# Fitting a nanobody to a RelE/StbE family toxin

How does a binder cover an exposed hydrophobic patch while satisfying the amides and charges around it? That is the problem posed by this site on a bacterial RelE/StbE family addiction module toxin, where a helix, a loop and a strand meet. All structures and binding outcomes here come from computation, and none has been measured.

Target sequence: MFEIKIAPQAAADLLEIKDYIENELQNPIAAHNTISKIIETYENLTVFPNVGIPVEKYVSFPTDYKFVLANNYSIFYRIEDEVIRIVRILYSRRDFVRILFGENSK

Starting nanobody: QLQLVESGGGLVQAGGSMRLSCAASGSSSTDNAGWHRQAPGKQRELVAAIFNDQIYYDDSVKGRFTISRDNTKNTVYLQMNSLKVEDTAVYYCARVRWGRSLSLYWGQGTQVTVSS

In silico complex, binder last:
Amino acid sequence: MFEIKIAPQAAADLLEIKDYIENELQNPIAAHNTISKIIETYENLTVFPNVGIPVEKYVSFPTDYKFVLANNYSIFYRIEDEVIRIVRILYSRRDFVRILFGENSK
Amino acid sequence: QLQLVESGGGLVQAGGSMRLSCAASGSSSTDNAGWHRQAPGKQRELVAAIFNDQIYYDDSVKGRFTISRDNTKNTVYLQMNSLKVEDTAVYYCARVRWGRSLSLYWGQGTQVTVSS
Repeated sequence: MFEIKIAPQAAADLLEIKDYIENELQNPIAAHNTISKIIETYENLTVFPNVGIPVEKYVSFPTDYKFVLANNYSIFYRIEDEVIRIVRILYSRRDFVRILFGENSK
Repeated sequence: QLQLVESGGGLVQAGGSMRLSCAASGSSSTDNAGWHRQAPGKQRELVAAIFNDQIYYDDSVKGRFTISRDNTKNTVYLQMNSLKVEDTAVYYCARVRWGRSLSLYWGQGTQVTVSS
């Protein structure tokens, strides 16, 4: 049985998404619905762990990261043994390669 | 209470075709759903899924199996073509319903045996 573990950066991503929709867009109902959909989506990975799109197809180096979509958000994760680690949660139009792997922007 | 009724399994010759069905009693037709299989002595593995309108196939079945959903019958299908002896397993349908928390429903499993 798979266990979900959420990295600190993914937890921070969730808060940032919530705050943006709730405060910048002034839409607390949409903020709640979006966060609920994201959580529902990655919790479903305990049943469907392999459904994610491999990040490896978008880069020139080996990686075991995968992602799934929840509305306009990409949920990046990896599988280690029976643990699903949620690594980042990003708006789908962002440059996820730079964000995930931190090239030259240290 | 969601109940899943699996059907369609049995014995088939290699190269043949078979369709598995997983009908849900109850109201929801929007659940994430999929098929797992477990061969003797192996771990249960995900074969195909409909996940937030994305469709997933394991590499071992890609191009041969097709998952689909009929929302009017609340039924998920797995069409299996060009079957191989290594496809022999017990196939389990799974449905995930979201409410206050995640609710996972498994079928009882249906045996698929592919003879050479």

Numbering runs sequentially along each chain, not by an antibody scheme. In the starting complex, binder residues N32, H36, L46, A49, F51, A94 and V96 surround target F48. The binder's CDR2 reaches the strand at target V68 and L69, while CDR3 lies along the helix from target E40 to V47. Each candidate is built on the current lead, initially this nanobody, and compared with it. All substitutions are in the binder.

## N32Q

N32 in CDR1 hydrogen-bonds to target N44 and rests against F48. Lengthening it to glutamine is predicted to diminish binding. No reliable bound arrangement emerges, so we can only infer that the extra methylene places the amide less well.

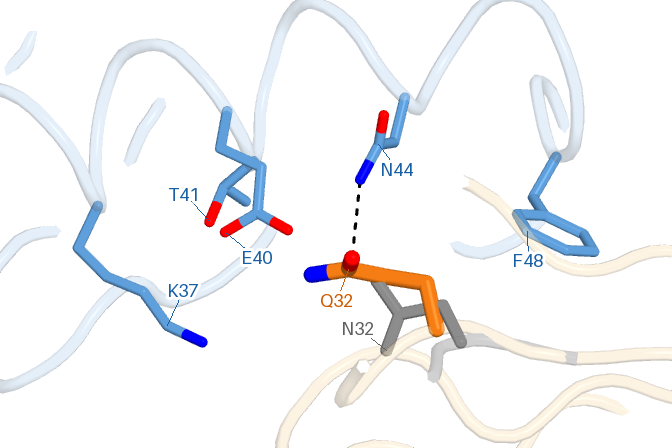
N32Q near target N44 and F48, with the old side chain gray, the new one orange and target residues blue. Only one of the repeated predictions is pictured each time, with dashes for its possible hydrogen bonds; some don't hold up in repeat predictions, and the text doesn't count them.

## Q54I

Q54 in CDR2 touches target L69 and hydrogen-bonds to its backbone. With isoleucine here, the candidate ranks about the same, and the current lead stays. I54 makes no lasting contact, while binder W98 picks up target I39. The glutamine's hydrogen bond appears dispensable.

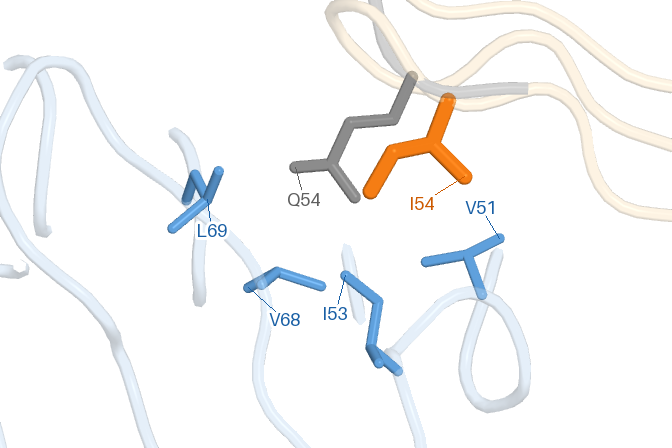
Q54I beside target I53, V68 and L69.

## Q54R

The same glutamine, with its bond to the backbone of target L69, now becomes arginine. This is predicted to boost binding greatly, and the candidate becomes the current lead. Yet R54 only grazes target I53, and the contact gained between binder W98 and target I39 also arises with Q54I. The contacts do not explain the gain, though positive charge may contribute.

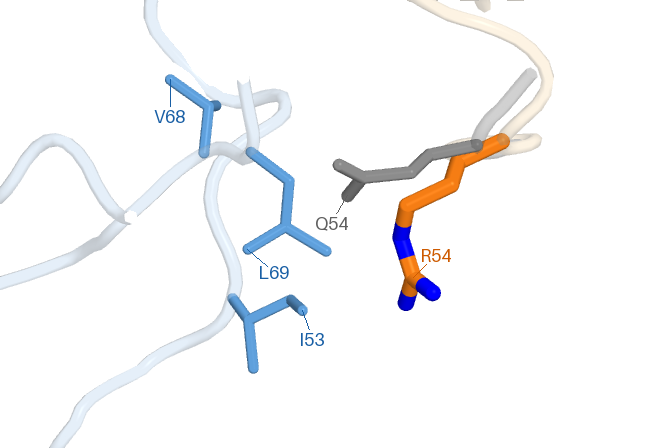
Q54R beside target I53, V68 and L69.

## G34A, Y56L and L102V

G34 in CDR1 brushes target F48, Y56 in CDR2 covers target N50 and V51, and L102 in CDR3 meets target E43 and N44. Changed together, they give a candidate that ranks far lower. Its placement is uncertain, and this comparison cannot separate the substitutions.

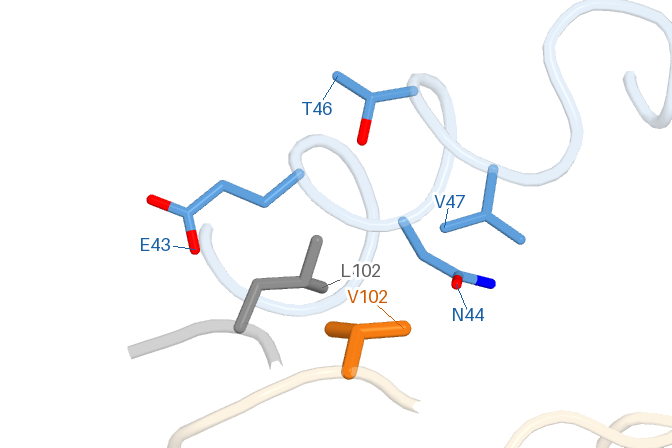
L102V near target E43, N44 and V47.

## N32Q, W98Y and L104I

N32 bonds to target N44, while in CDR3, W98 lies over target I39, E40 and E43, and L104 touches target V47. The combination ranks lower. Q32 keeps the bond but leaves target F48, Y98 retains only target E40, and I104 stays on target V47. Reduced packing may outweigh a new salt bridge from binder D31 to target K37.

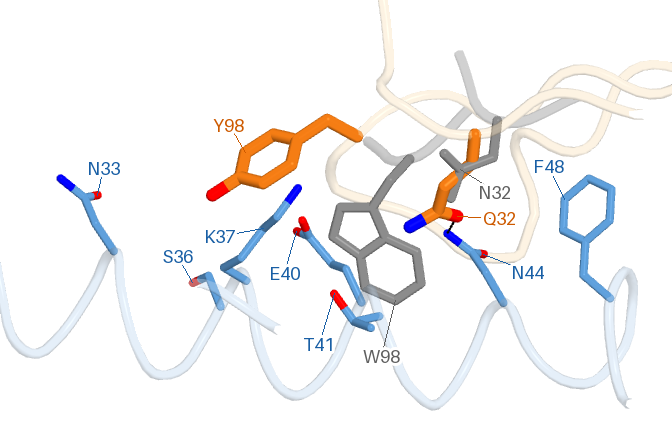
W98Y and N32Q near target K37, E40, N44 and F48.

## F51V, Y56R and L102I

F51 in CDR2 nestles among target T41, N44, F48, V51 and V68. Y56 meets target N50 and V51, and L102 meets target E43 and N44. These substitutions are predicted to diminish binding sharply, leaving no dependable complex. Losing both aromatic rings is a plausible cause, although neither change is isolated.

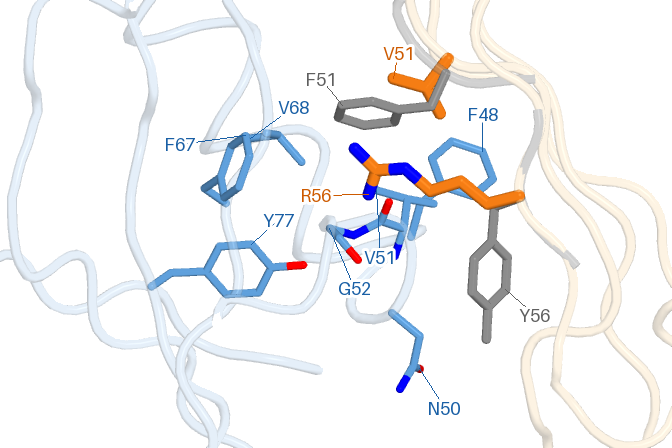
F51V and Y56R, overlaid on the earlier design's pose, near target F48, N50, V51 and V68.

## G34A

This substitution adds just a methyl group to G34, at the fringe of target F48. The candidate ranks far lower and cannot be placed with confidence. Glycine may leave room for the target's ring, or permit a backbone shape that alanine disfavors. G34A alone could therefore account for the earlier result with Y56L and L102V.

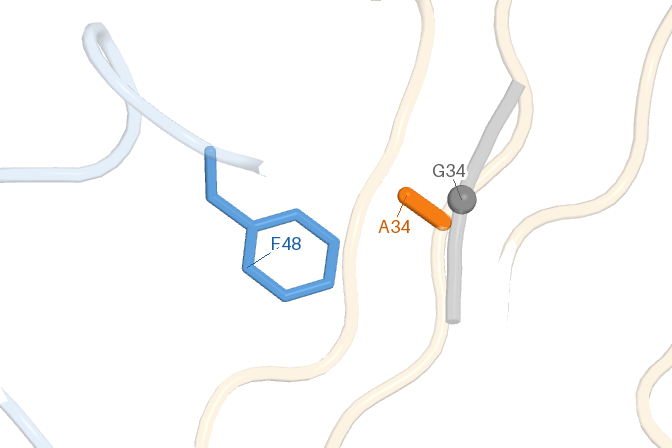
G34A next to target F48.

## F51Y

Tyrosine adds a hydroxyl to the F51 ring, which sits among target T41, N44, F48, V51 and V68. Predicted binding diminishes steeply, and no trustworthy arrangement is found. This largely nonpolar hollow probably lacks the space or the hydrogen-bond partner that a buried hydroxyl needs.

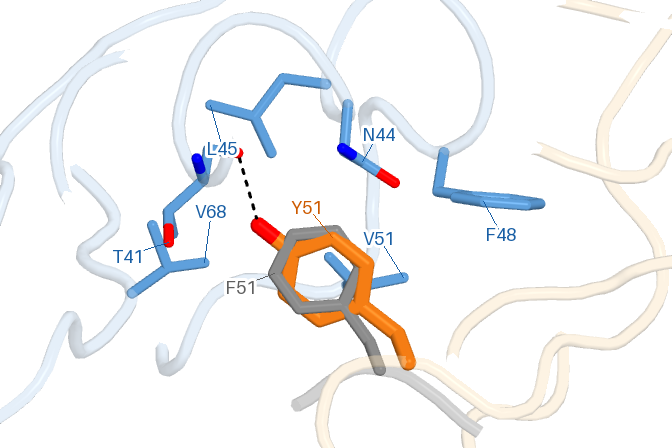
F51Y among target T41, N44, L45, F48, V51 and V68.

## G34D, N52S and L104P

G34 borders target F48, N52 in CDR2 hydrogen-bonds to target T41 and the L69 backbone, and L104 touches target V47. The candidate ranks far lower, with its binding geometry unresolved. A charge beside the target's ring, a shortened polar side chain and a proline constraining the backbone could each contribute.

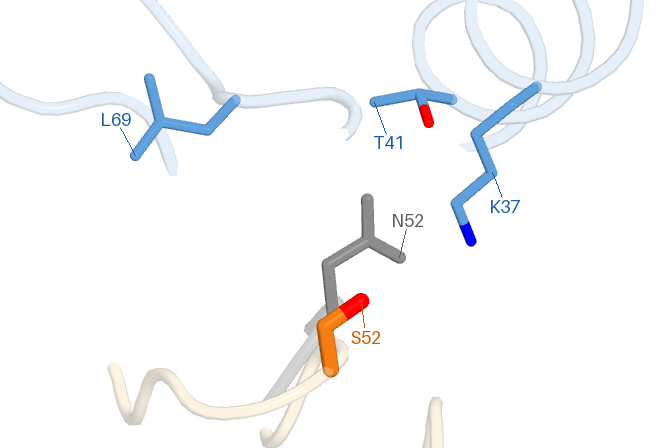
N52S, overlaid on the earlier design's pose, near target K37, T41 and L69.

## L104V

L104, resting on target V47, is shortened to valine. The substitution is predicted to boost binding and joins Q54R in the current lead. V104 touches the same partner, so the contacts offer no explanation. A compact, beta-branched residue may suit the local backbone while preserving the hydrophobic contact.

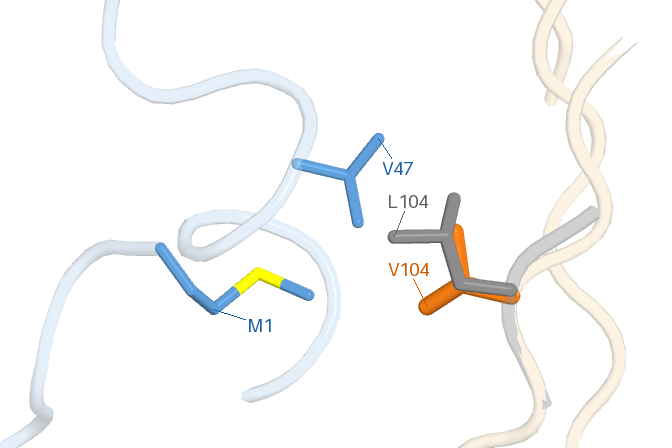
L104V near target M1 and V47.

## D53G

D53 in CDR2 has no persistent contact with the target. Replacing it with glycine gives a candidate that ranks higher, and D53G is carried forward. G53 has no steady partner either, suggesting an indirect effect such as an easier turn or the removal of an unfavorable charge.

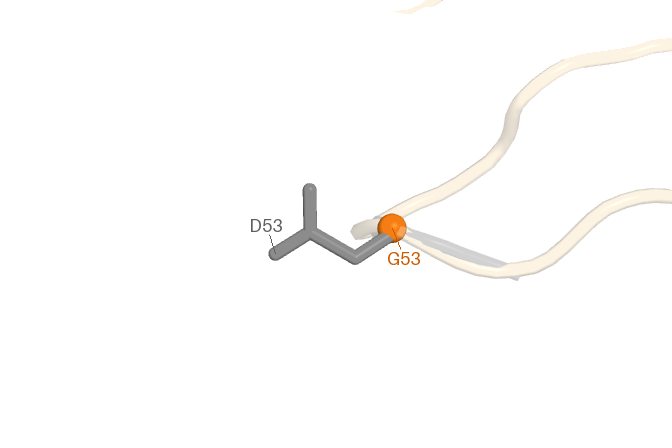
D53G, with no target residue close enough to draw.

## R100G

R100 in CDR3 also lacks a steady target partner. With glycine in its place, predicted binding is essentially unchanged, and the current lead keeps arginine. G100 gains no contact, so this side chain seems to matter little to the interface.

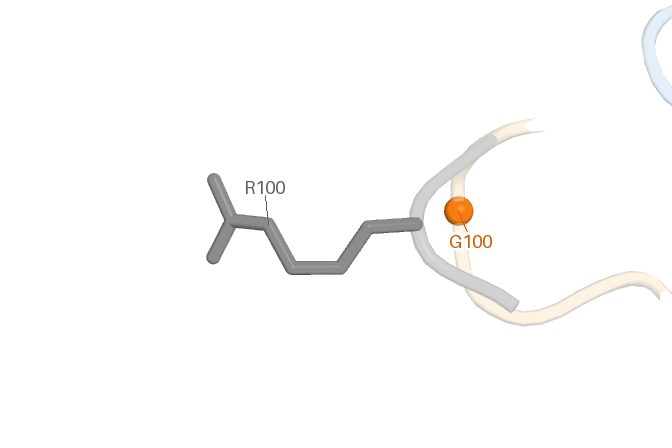
R100G, with no target residue within drawing range.

## G34V, R54V and A94Y

G34 skims target F48, R54 now leans on target I53, and A94 in CDR3 lightly touches target V47 and F48. This candidate ranks far lower and yields no credible complex. Crowding around target F48 is a likely cause, and giving up the arginine may add to the cost.

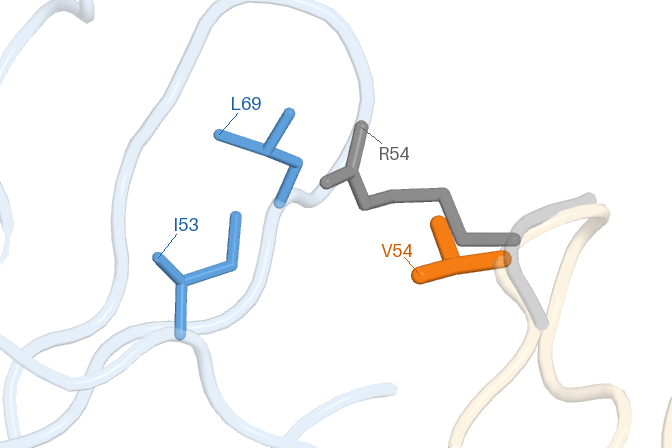
R54V, overlaid on the earlier design's pose, near target I53 and L69.

## G34L

Leucine puts a large hydrophobic group where G34 only just reaches target F48. It is predicted to diminish binding severely, with no well-defined placement. Since alanine also fares badly, the position appears to need glycine's small size or flexibility more than added hydrophobic surface.

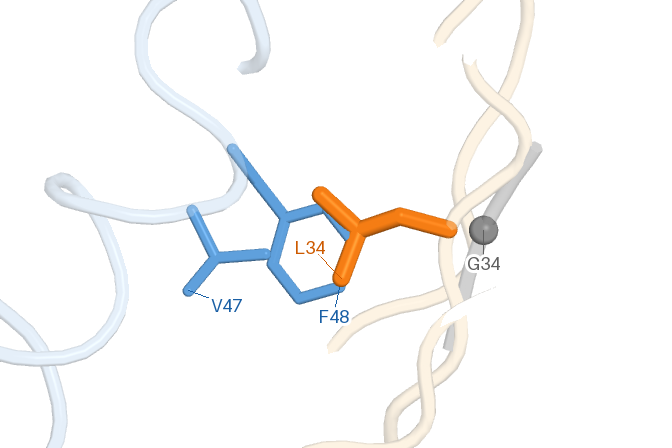
G34L, overlaid on the earlier design's pose, beside target V47 and F48.

## N52D

N52 bonds to target T41 and the L69 backbone, and aspartate offers a similar shape with a negative charge. The candidate ranks lower. D52 loses those bonds and merely grazes target K37, T41 and L69. Binder F51 also loses target T41 and L45, and binder H36 loses target F48, although L102 gains target E43. The site probably needs the amide's hydrogen-bond donor, which a carboxylate lacks.

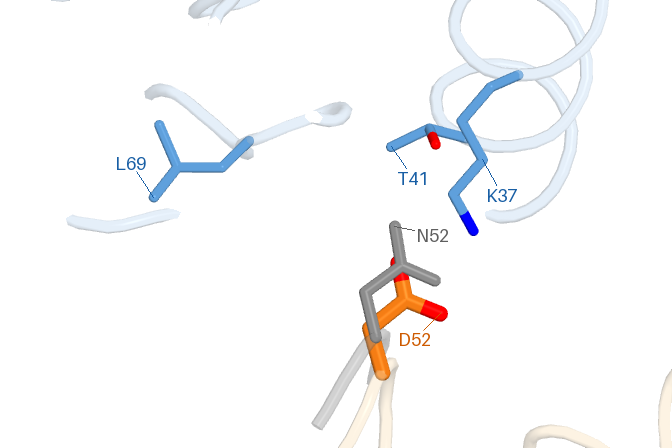
N52D near target K37, T41 and L69.

## N32D, Y56V and L102F

In the current lead, N32 contacts target N44 and F48, Y56 covers target N50 and V51, and L102 touches target N44. Together the substitutions are predicted to diminish binding greatly. D32 still bonds to target N44 but leaves F48, and V56 reaches only target V51.

Other contacts appear: F102 spans target E43 and N44, N52 bonds to target K37, and V96 meets target N44. Thinner coverage of the target loop, or the added charge, may outweigh them.

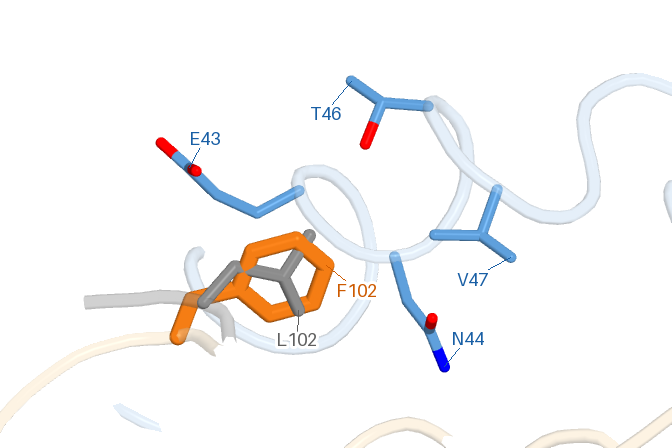
L102F near target E43, N44 and V47.

## S28I, W98H and S103E

S28 in CDR1 and S103 in CDR3 have no stable target contacts, whereas W98 lies across target I39, E40 and E43. The candidate ranks higher and becomes the current lead, with all three substitutions.

H98 sits against target E40 and E43 and hydrogen-bonds to the E40 backbone and to N44, while I28 and E103 remain without partners. Binder A94 gains target F48, N32 loses its bond to target N44 and its packing against F48, and L102 leaves target N44. Histidine's polar ring may suit this polar helix face, but its contribution is not isolated.

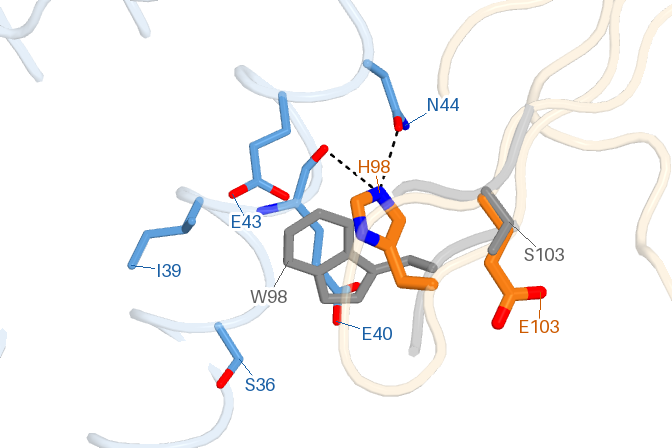
W98H and S103E, with target I39, E40, E43 and N44.

## N32S, V96H and V104L

N32 now only brushes target N44 and F48, V96 in CDR3 fits against target N44, V47 and F48, and V104 touches target V47. This combination ranks far lower, without a reliable bound structure. V104L reverses a favorable substitution, and histidine may be too bulky and polar for position 96, but the causes cannot be separated.

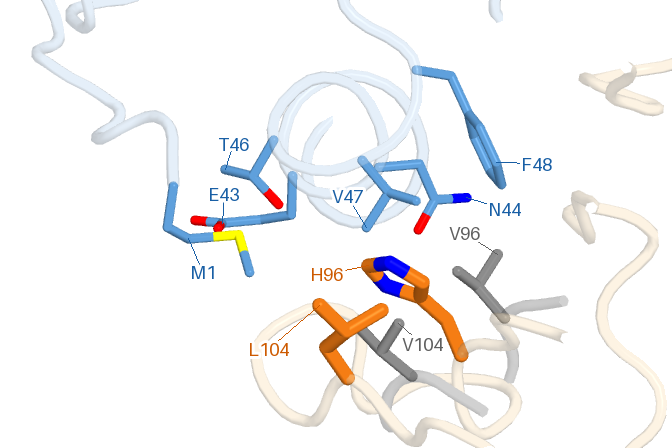
V96H and V104L near target N44, V47 and F48.

## The resulting design

The best design overall carries S28I, D53G, Q54R, W98H, S103E and L104V. It ranks far higher than the start, and its interface is predicted with confidence.

Final sequence: QLQLVESGGGLVQAGGSMRLSCAASGSISTDNAGWHRQAPGKQRELVAAIFNGRIYYDDSVKGRFTISRDNTKNTVYLQMNSLKVEDTAVYYCARVRHGRSLEVYWGQGTQVTVSS

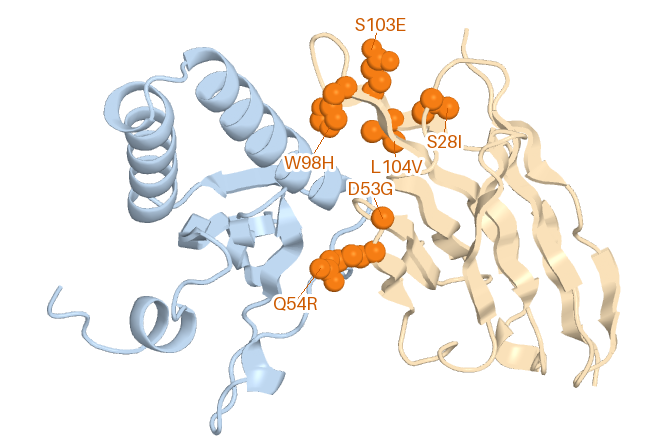
The whole final complex, with the target pale blue, the binder pale orange and side chains that differ from the start as orange spheres.

## What this target wants from a binder

The predictions favor a close, largely nonpolar fit around target V47 and F48, supplied by binder H36, L46, A49, F51, A94, V96, V104 and W106, with H36 also bonding to the target V47 backbone. They prefer glycine at binder position 34, phenylalanine over tyrosine at 51, and valine over leucine at 104.

At the rim, they favor the binder's N52 amide for target T41 and the L69 backbone, arginine at 54 and glycine at 53. Binder Y56 over target N50 and V51, and H98 against target E40, E43 and N44, also appear suitable, though that evidence comes from combined substitutions. The changes to avoid, by these predictions, are a side chain at binder position 34, a hydroxyl on the ring at 51, a carboxylate at 52 and a longer amide at 32.